# Editing a minibinder against a DUF3562 protein

The target is a DUF3562 domain-containing protein from Thermomonosporaceae, and the sequence used here may represent one domain of it. Its binding site is mostly helical, with a contribution from a loop.

Target sequence: MDTAAREKTAMNEVTARLMKAYGDTHGADEVAEAVSAIHHRFDGRPVRDFVPILVERDARRALSG

Starting minibinder, 83 residues: SKELKAKLKGLLAEAKQLLKEVGLAPALIEEDFKGMPTDPDSMAANFSIIIHYLEKQPNADKKKVAAARKEADELQAEVDASQ

Backbone model:
């Protein structure tokens, strides 16, 4: 599985975990928008492997309030 | 549980050490992995990501990485069983 496909899979798992944790209080669209916006902040990273880790961390901070 | 979270924190410390040994800048390790989620599902997923990165590094200590993979797999099984 190539790097882009692994990143996409990991990001889908991040979104699923955040929907479970915050979807009732923030709404599914708000969670998806936060994940997408934060994910794009890392578009310039040369090493992509840890991007899903960083996105989940930052999205949890944003959605926690 | 507390015991599972303690095991996961121990694995994170080991993973950070292995990242230092393959030459990842220490400041990046501390800043990028500061404040990682502490729920078991997220921690297990994140260890799999870190171990996969280490498995790709030609300068990694293969024995240490294989041991970390085994520990991460055992913890993933523990997380799955608690579902």
């Amino acid at each position: 599985m190539d790097t882009a496909a692994r990143e996409k899979t990991a990001m889908n798992e991040v979104t699923a975990r955040l929907m479970k944790a915050y979807g009732d209080t923030h709404g599914a669209d708000e969670v998806a928008e936060a994940v997408s916006a934060i994910h794009h902040r890392f578009d310039g990273r040369p090493v992509r492997d840890f991007v899903p880790i960083l996105v989940e961390r930052d999205a949890r901070r944003a959605l926690s309030g | 549980s507390k015991e599972l979270k303690a095991k996961l924190k121990g694995l994170l410390a080991e993973a950070k050490q292995l990242l230092k040994e393959v030459g990842l800048a220490p400041a990046l390790i501390e800043e990028d992995f500061k404040g990682m989620p502490t729920d078991p599902d997220s921690m297990a997923a994140n260890f799999s990501i870190i171990i996969h990165y280490l498995e790709k590094q030609p300068n990694a200590d293969k024995k240490k990485v294989a041991a970390a993979r085994k520990e991460a797999d055992e913890l993933q099984a523990e997380v799955d069983a608690s579902q």

On the target, F50, P52, I53 and L54 provide a nonpolar surface. Around them lie the basic residues R6, R17, R45, R57 and R60 and the acidic residues D49 and E56. The binder faces this site mainly through helix 2, helix 3 and the loop between them.

All structures and binding outcomes described here are computed predictions, not measurements. Each candidate is made from the reference, the best design so far, and compared with it. The starting design is the first reference.

## Candidate 1: S42A+I49N

The helix 3 edits S42A+I49N rank far worse than the reference. In the reference, binder S42 hydrogen-bonds to target R17, E56 and R60, while binder I49 rests against target F50 and I53. Alanine removes the hydroxyl, and asparagine brings a polar amide to a nonpolar surface. Either could be costly, but the candidate has no reliable modelled position on the target, and the two effects cannot be separated.

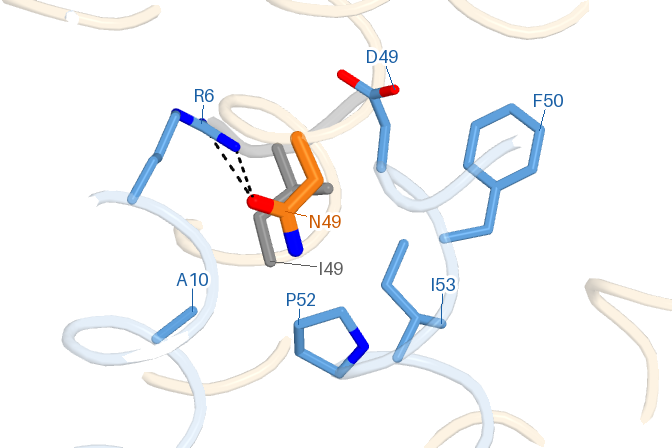
Binder edit I49N, with the old side chain in gray, the new one in orange, and target residues including F50, P52 and I53 in blue. Each close-up shows one of several predicted models, with close polar atoms joined by dashes; the text counts only contacts that most of the models share.

## Candidate 2: F33M

F33M, in helix 2, is expected to reduce affinity. The binder's phenylalanine lies against target F50 and I53, whereas methionine makes no persistent contact. The backbone hydrogen bond between neighboring binder D32 and target R57 also disappears. In this setting, a rigid ring probably seats helix 2 better than a flexible chain does, and F33 is retained.

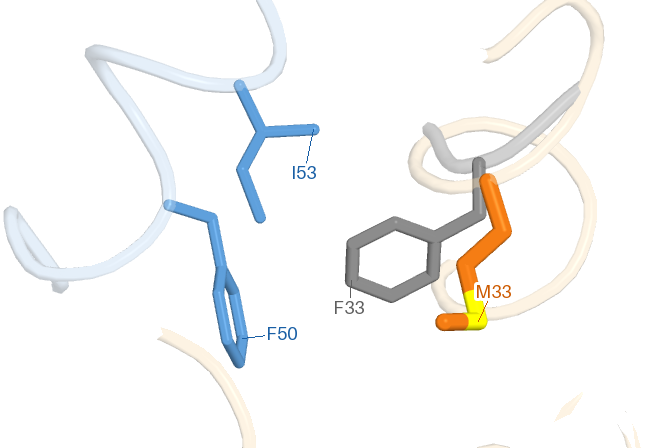
Binder edit F33M beside target F50 and I53.

## Candidate 3: D32R+G35Q

D32R+G35Q gives a much poorer predicted binder. Binder D32, in helix 2, forms a salt bridge with target R45, touches L54 and makes a backbone hydrogen bond to R57. Binder G35, in the following loop, only grazes target R57 and R61. The edited complex is too uncertain to interpret. Arginine may be repelled by this basic part of the target, although losing a flexible glycine could also matter.

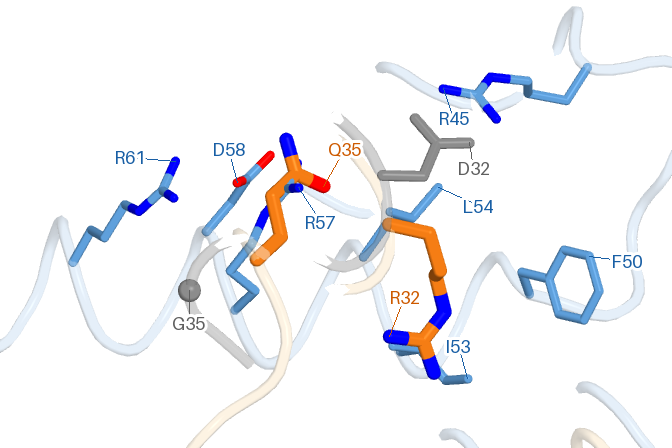
Binder edits D32R+G35Q overlaid on the reference pose, near target R45, L54, R57 and R61.

## Candidate 4: F33Y+G35T

With F33Y+G35T, the design ranks far worse. Tyrosine adds a hydroxyl to the binder ring that meets target F50 and I53, and threonine puts a branched side chain in the loop near target R57 and R61. No dependable binding arrangement emerges. Burying the hydroxyl and restricting the loop are both plausible penalties.

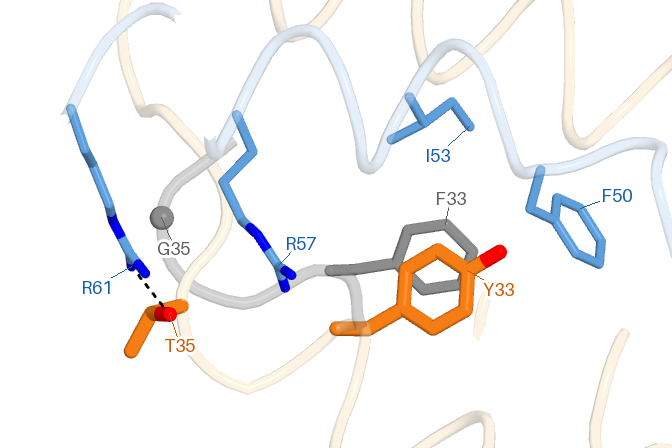
Binder edits F33Y+G35T with target F50, I53, R57 and R61.

## Candidate 5: I49V

I49V is expected to reduce affinity greatly. Isoleucine at this helix 3 position reaches target F50 and I53, but valine, one carbon smaller, reaches only I53. Other contacts shift too: binder I50 moves from target I53 to F50, binder F33 loses target I53, and binder P37 loses target E56. This suggests that a small loss of volume here can disturb the fit across the interface.

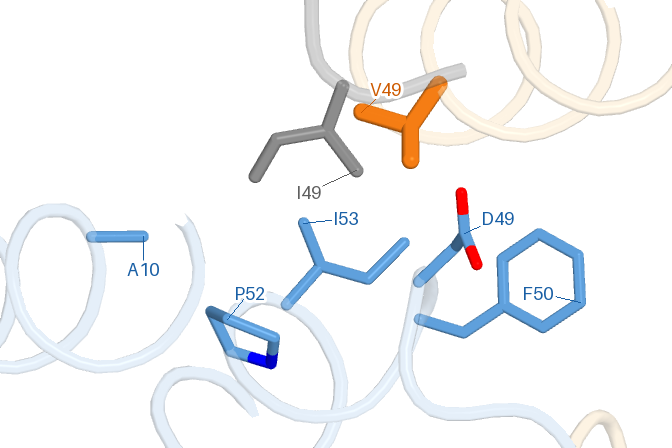
Binder edit I49V facing target F50, P52 and I53.

## Candidate 6: S42E+Y53T

The pair S42E+Y53T, both in helix 3, makes a far poorer predicted binder. Glutamate replaces the serine that bonds to target R17, E56 and R60, so its charge could meet repulsion as well as attraction. Threonine removes the ring that binder Y53 lays against target D49 and F50. The binder cannot be placed with confidence, and either edit could be responsible.

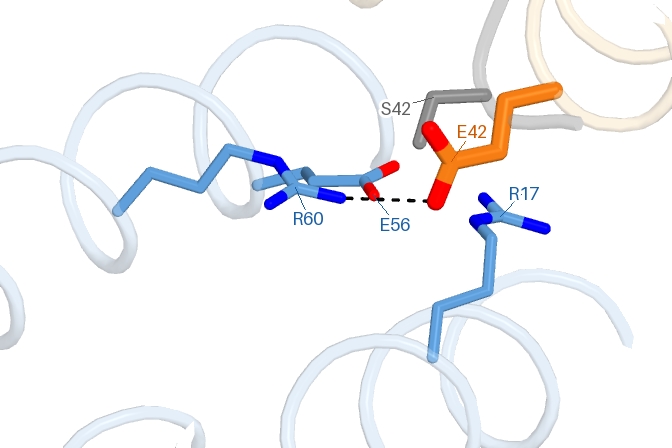
Binder edit S42E among target R17, E56 and R60.

## Candidate 7: K34Q+I49K

K34Q+I49K ranks far below the reference. Binder K34, in the loop, contacts target R61 through a backbone hydrogen bond, which glutamine could in principle preserve. Lysine at binder position 49 brings a charge to where isoleucine meets target F50 and I53. That seems the likelier problem, although the edits are not tested separately and the new contacts are unresolved.

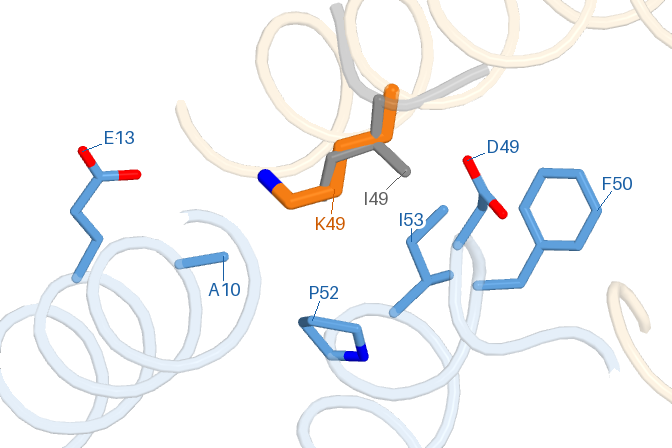
Binder edit I49K near target E13, D49, F50 and I53.

## Candidate 8: N46E

N46E, in helix 3, is expected to reduce affinity sharply. The binder's asparagine sits against target I53, and with glutamate the prediction no longer settles on a clear complex. A compact, neutral amide appears acceptable beside this nonpolar residue. A longer, charged side chain may be hard to bury there, or may be repelled by nearby target E56.

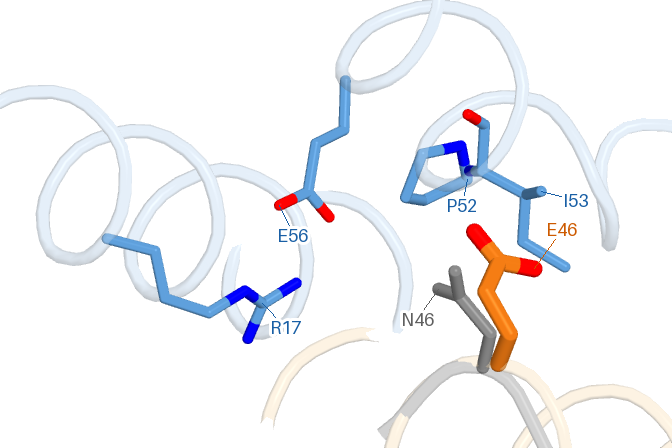
Binder edit N46E superimposed on the reference pose, with target R17, P52, I53 and E56.

## Candidate 9: Y53F

Y53F ranks about the same as the reference. Phenylalanine at this helix 3 position lies against target D49 and F50 just as tyrosine does. The ring therefore seems to supply the useful contact, with little contribution from the hydroxyl. As the edit brings no gain, the reference keeps Y53.

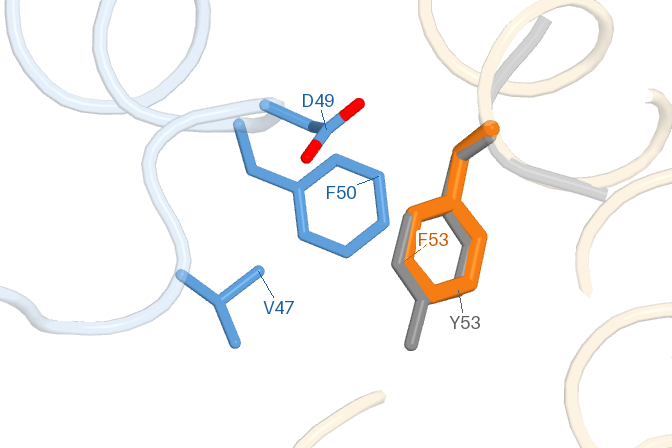
Binder edit Y53F next to target V47, D49 and F50.

## Candidate 10: D32K+M36W

Combining D32K+M36W yields a much poorer predicted binder. Lysine reverses the charge of the binder residue paired with target R45, while tryptophan enlarges a loop residue that touches target I53. Charge repulsion would fit the result for D32R+G35Q, but crowding by tryptophan is also possible. There is no trustworthy bound structure to distinguish them.

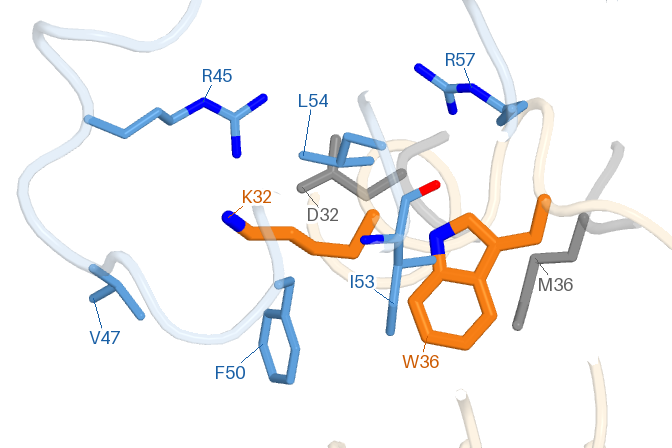
Binder edits D32K+M36W laid over the reference pose, with target R45, I53, L54 and R57.

## Candidate 11: L19W+Y53V

L19W+Y53V ranks far worse. Binder L19, in helix 1, makes only glancing contact with target F50, and tryptophan may be too large for its surroundings. Valine removes the binder's aromatic contact with target D49 and F50. The new binding geometry is uncertain. Both candidates lacking a ring at binder position 53 fare badly, although each carries a second edit.

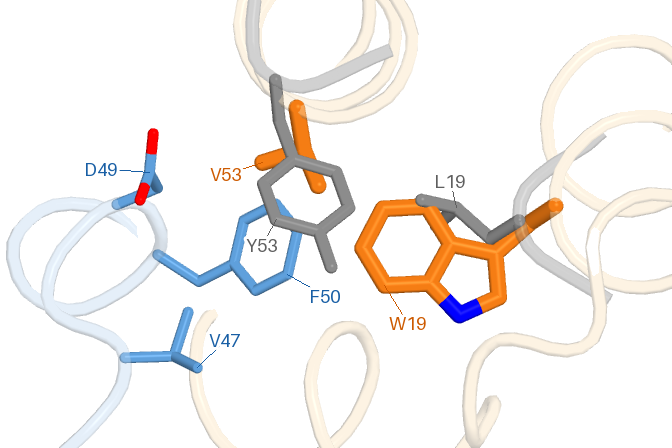
Binder edits L19W+Y53V placed on the reference pose, beside target V47, D49 and F50.

## Candidate 12: I49W

A large reduction in affinity is expected from I49W. Isoleucine's fit against target F50 and I53 gives way to a complex with no well-defined arrangement. Since the smaller valine also ranks far worse, hydrophobicity alone seems insufficient at this helix 3 position, and size and shape probably matter too. The starting design remains the reference.

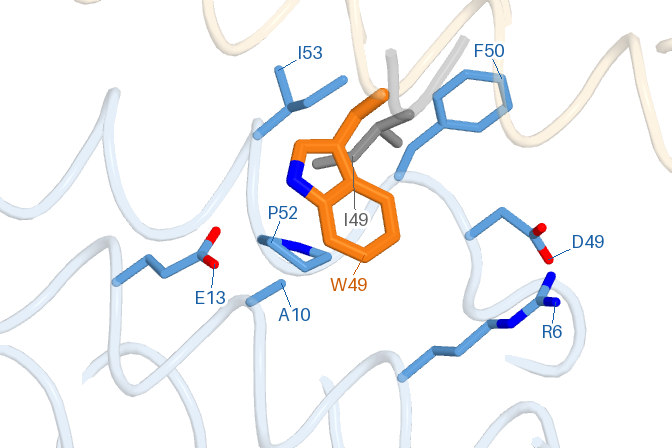
Binder edit I49W with target residues including A10, F50, P52 and I53.

## Candidate 13: S42V

S42V is expected to enhance affinity greatly. This helix 3 edit exchanges serine's hydrogen bonds to target R17, E56 and R60 for packing against E56, while binder P37 loses its contact with that target residue.

Hydrogen bonds at an interface replace bonds to water, so their net benefit can be small. Charged side chains also have nonpolar stems, and valine may gain more by covering these than serine gains by bonding to their tips. S42V is carried forward in the new reference.

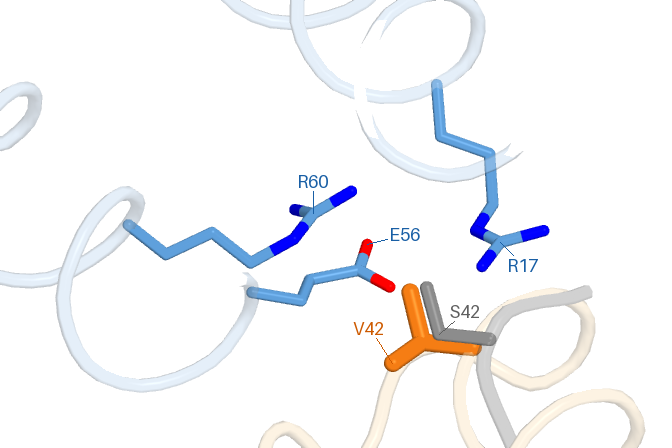
Binder edit S42V among target R17, E56 and R60.

## Candidate 14: D32L+H52T

D32L+H52T gives a better predicted binder. In helix 2, position 32 gives up its salt bridge to target R45, and the leucine settles against target F50 and I53, which binder F33 no longer contacts. Binder L28 now reaches target F50, and binder E31 takes over the salt bridge to target R45 and the contact with L54. In helix 3, T52 still touches target R6 but lacks histidine's hydrogen bond.

The rearrangement suggests that helix 2 covers the nonpolar surface better while keeping a charge partner for target R45, but neither edit can be credited alone. Both join S42V in the reference.

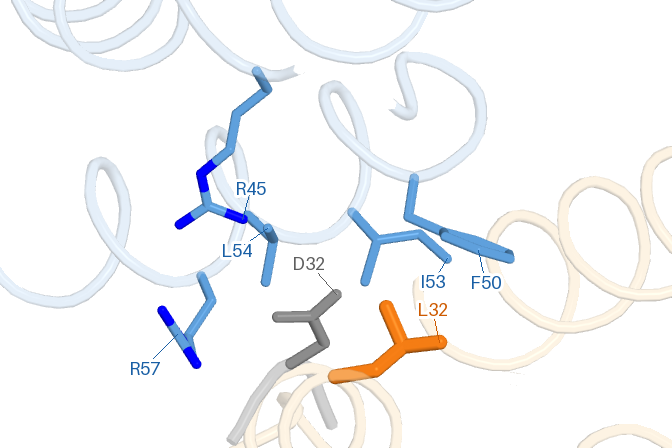
Binder edit D32L with target R45, F50, I53, L54 and R57.

## Candidate 15: E31Y+V42Q

E31Y+V42Q ranks far worse than the updated reference. Tyrosine in helix 2 keeps the contact with target L54 and the backbone hydrogen bond to R57, but loses the salt bridge to R45. Glutamine in helix 3 still touches target E56 and hydrogen-bonds to R60, where valine packs against both.

Elsewhere, binder I49 gains target P52, but binder P37 loses target R57 and R60, and binder I50 loses target F50. The missing salt bridge, the altered packing or both may explain the decline.

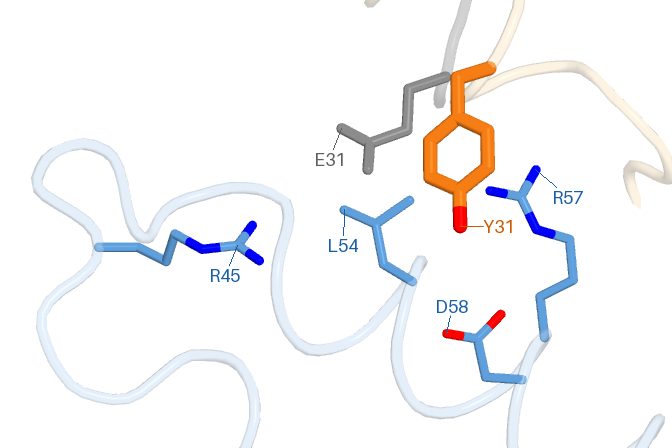
Binder edit E31Y near target R45, L54, R57 and D58.

## Candidate 16: G35D+D39W

The loop edits G35D+D39W leave predicted affinity about unchanged. Like glycine, aspartate at binder position 35 only brushes the target near R57. Tryptophan gives up binder D39's salt bridge to target R60 and scarcely contacts that residue. Binder L32 gains target L54, while binder Q83 loses a hydrogen bond to target K20. These loop positions appear tolerant, unless opposing effects cancel, and neither edit is kept.

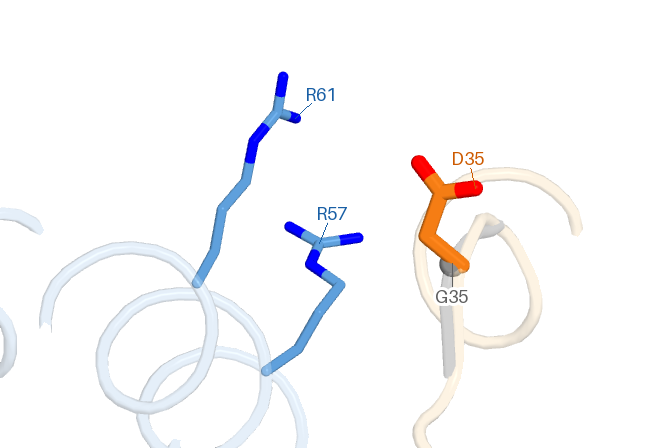
Binder edit G35D beside target R57 and R61.

## Candidate 17: L19H

L19H, in helix 1, makes a poorer predicted binder. Leucine and histidine both have only marginal contact with target F50, so the interface contacts do not explain the result. Leucine may help support the binder's own fold, and it is retained.

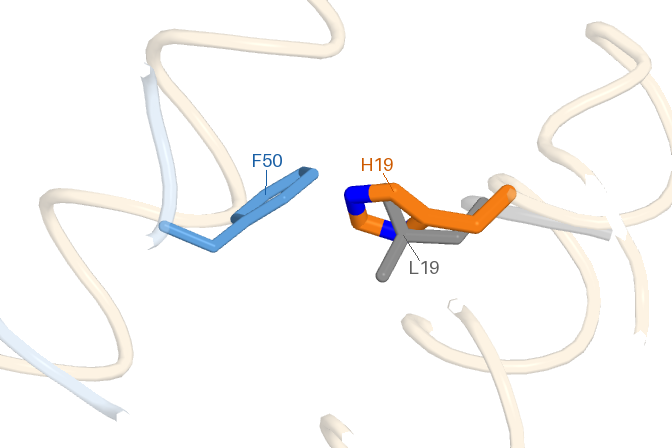
Binder edit L19H near target F50.

## The final design: D32L+S42V+H52T

The best design overall is candidate 14, which carries D32L+S42V+H52T. It ranks far better than the starting design, and its interface is predicted with confidence.

Final sequence: SKELKAKLKGLLAEAKQLLKEVGLAPALIEELFKGMPTDPDVMAANFSIIITYLEKQPNADKKKVAAARKEADELQAEVDASQ

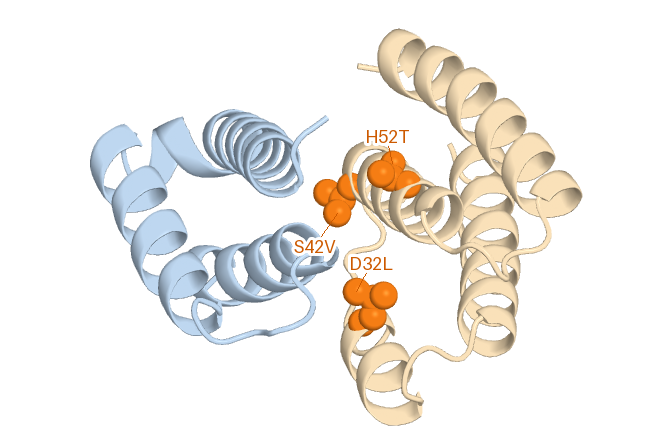
The whole final complex, with the target in pale blue, the binder in pale orange and the side chains of D32L+S42V+H52T as orange spheres.

## What this target wants from a binder

The predictions favor closely fitted, largely nonpolar coverage of target F50 and I53, supplied by binder L24, L28, L32, N46, I49, I50 and Y53. Isoleucine is preferred at binder position 49 over both valine and tryptophan, and asparagine at 46 over glutamate. At binder position 53, tyrosine and phenylalanine serve about equally well.

Among the surrounding charged residues, the clearest preference is for valine at binder position 42, against target E56 and R60. The best design also pairs binder E31 with target R45 and binder K56 with target D49, and places binder T52 against target R6, although their separate contributions are untested. The salt bridge from binder D39 appears more dispensable.

The predictions argue against resizing binder I49, placing glutamate at position 46 or putting histidine at 19. With less certainty, because the evidence comes from paired edits, they also disfavor polar residues at binder position 49, positive charge at 32, long polar side chains at 42, and loss of the acid at 31 or the ring at 53.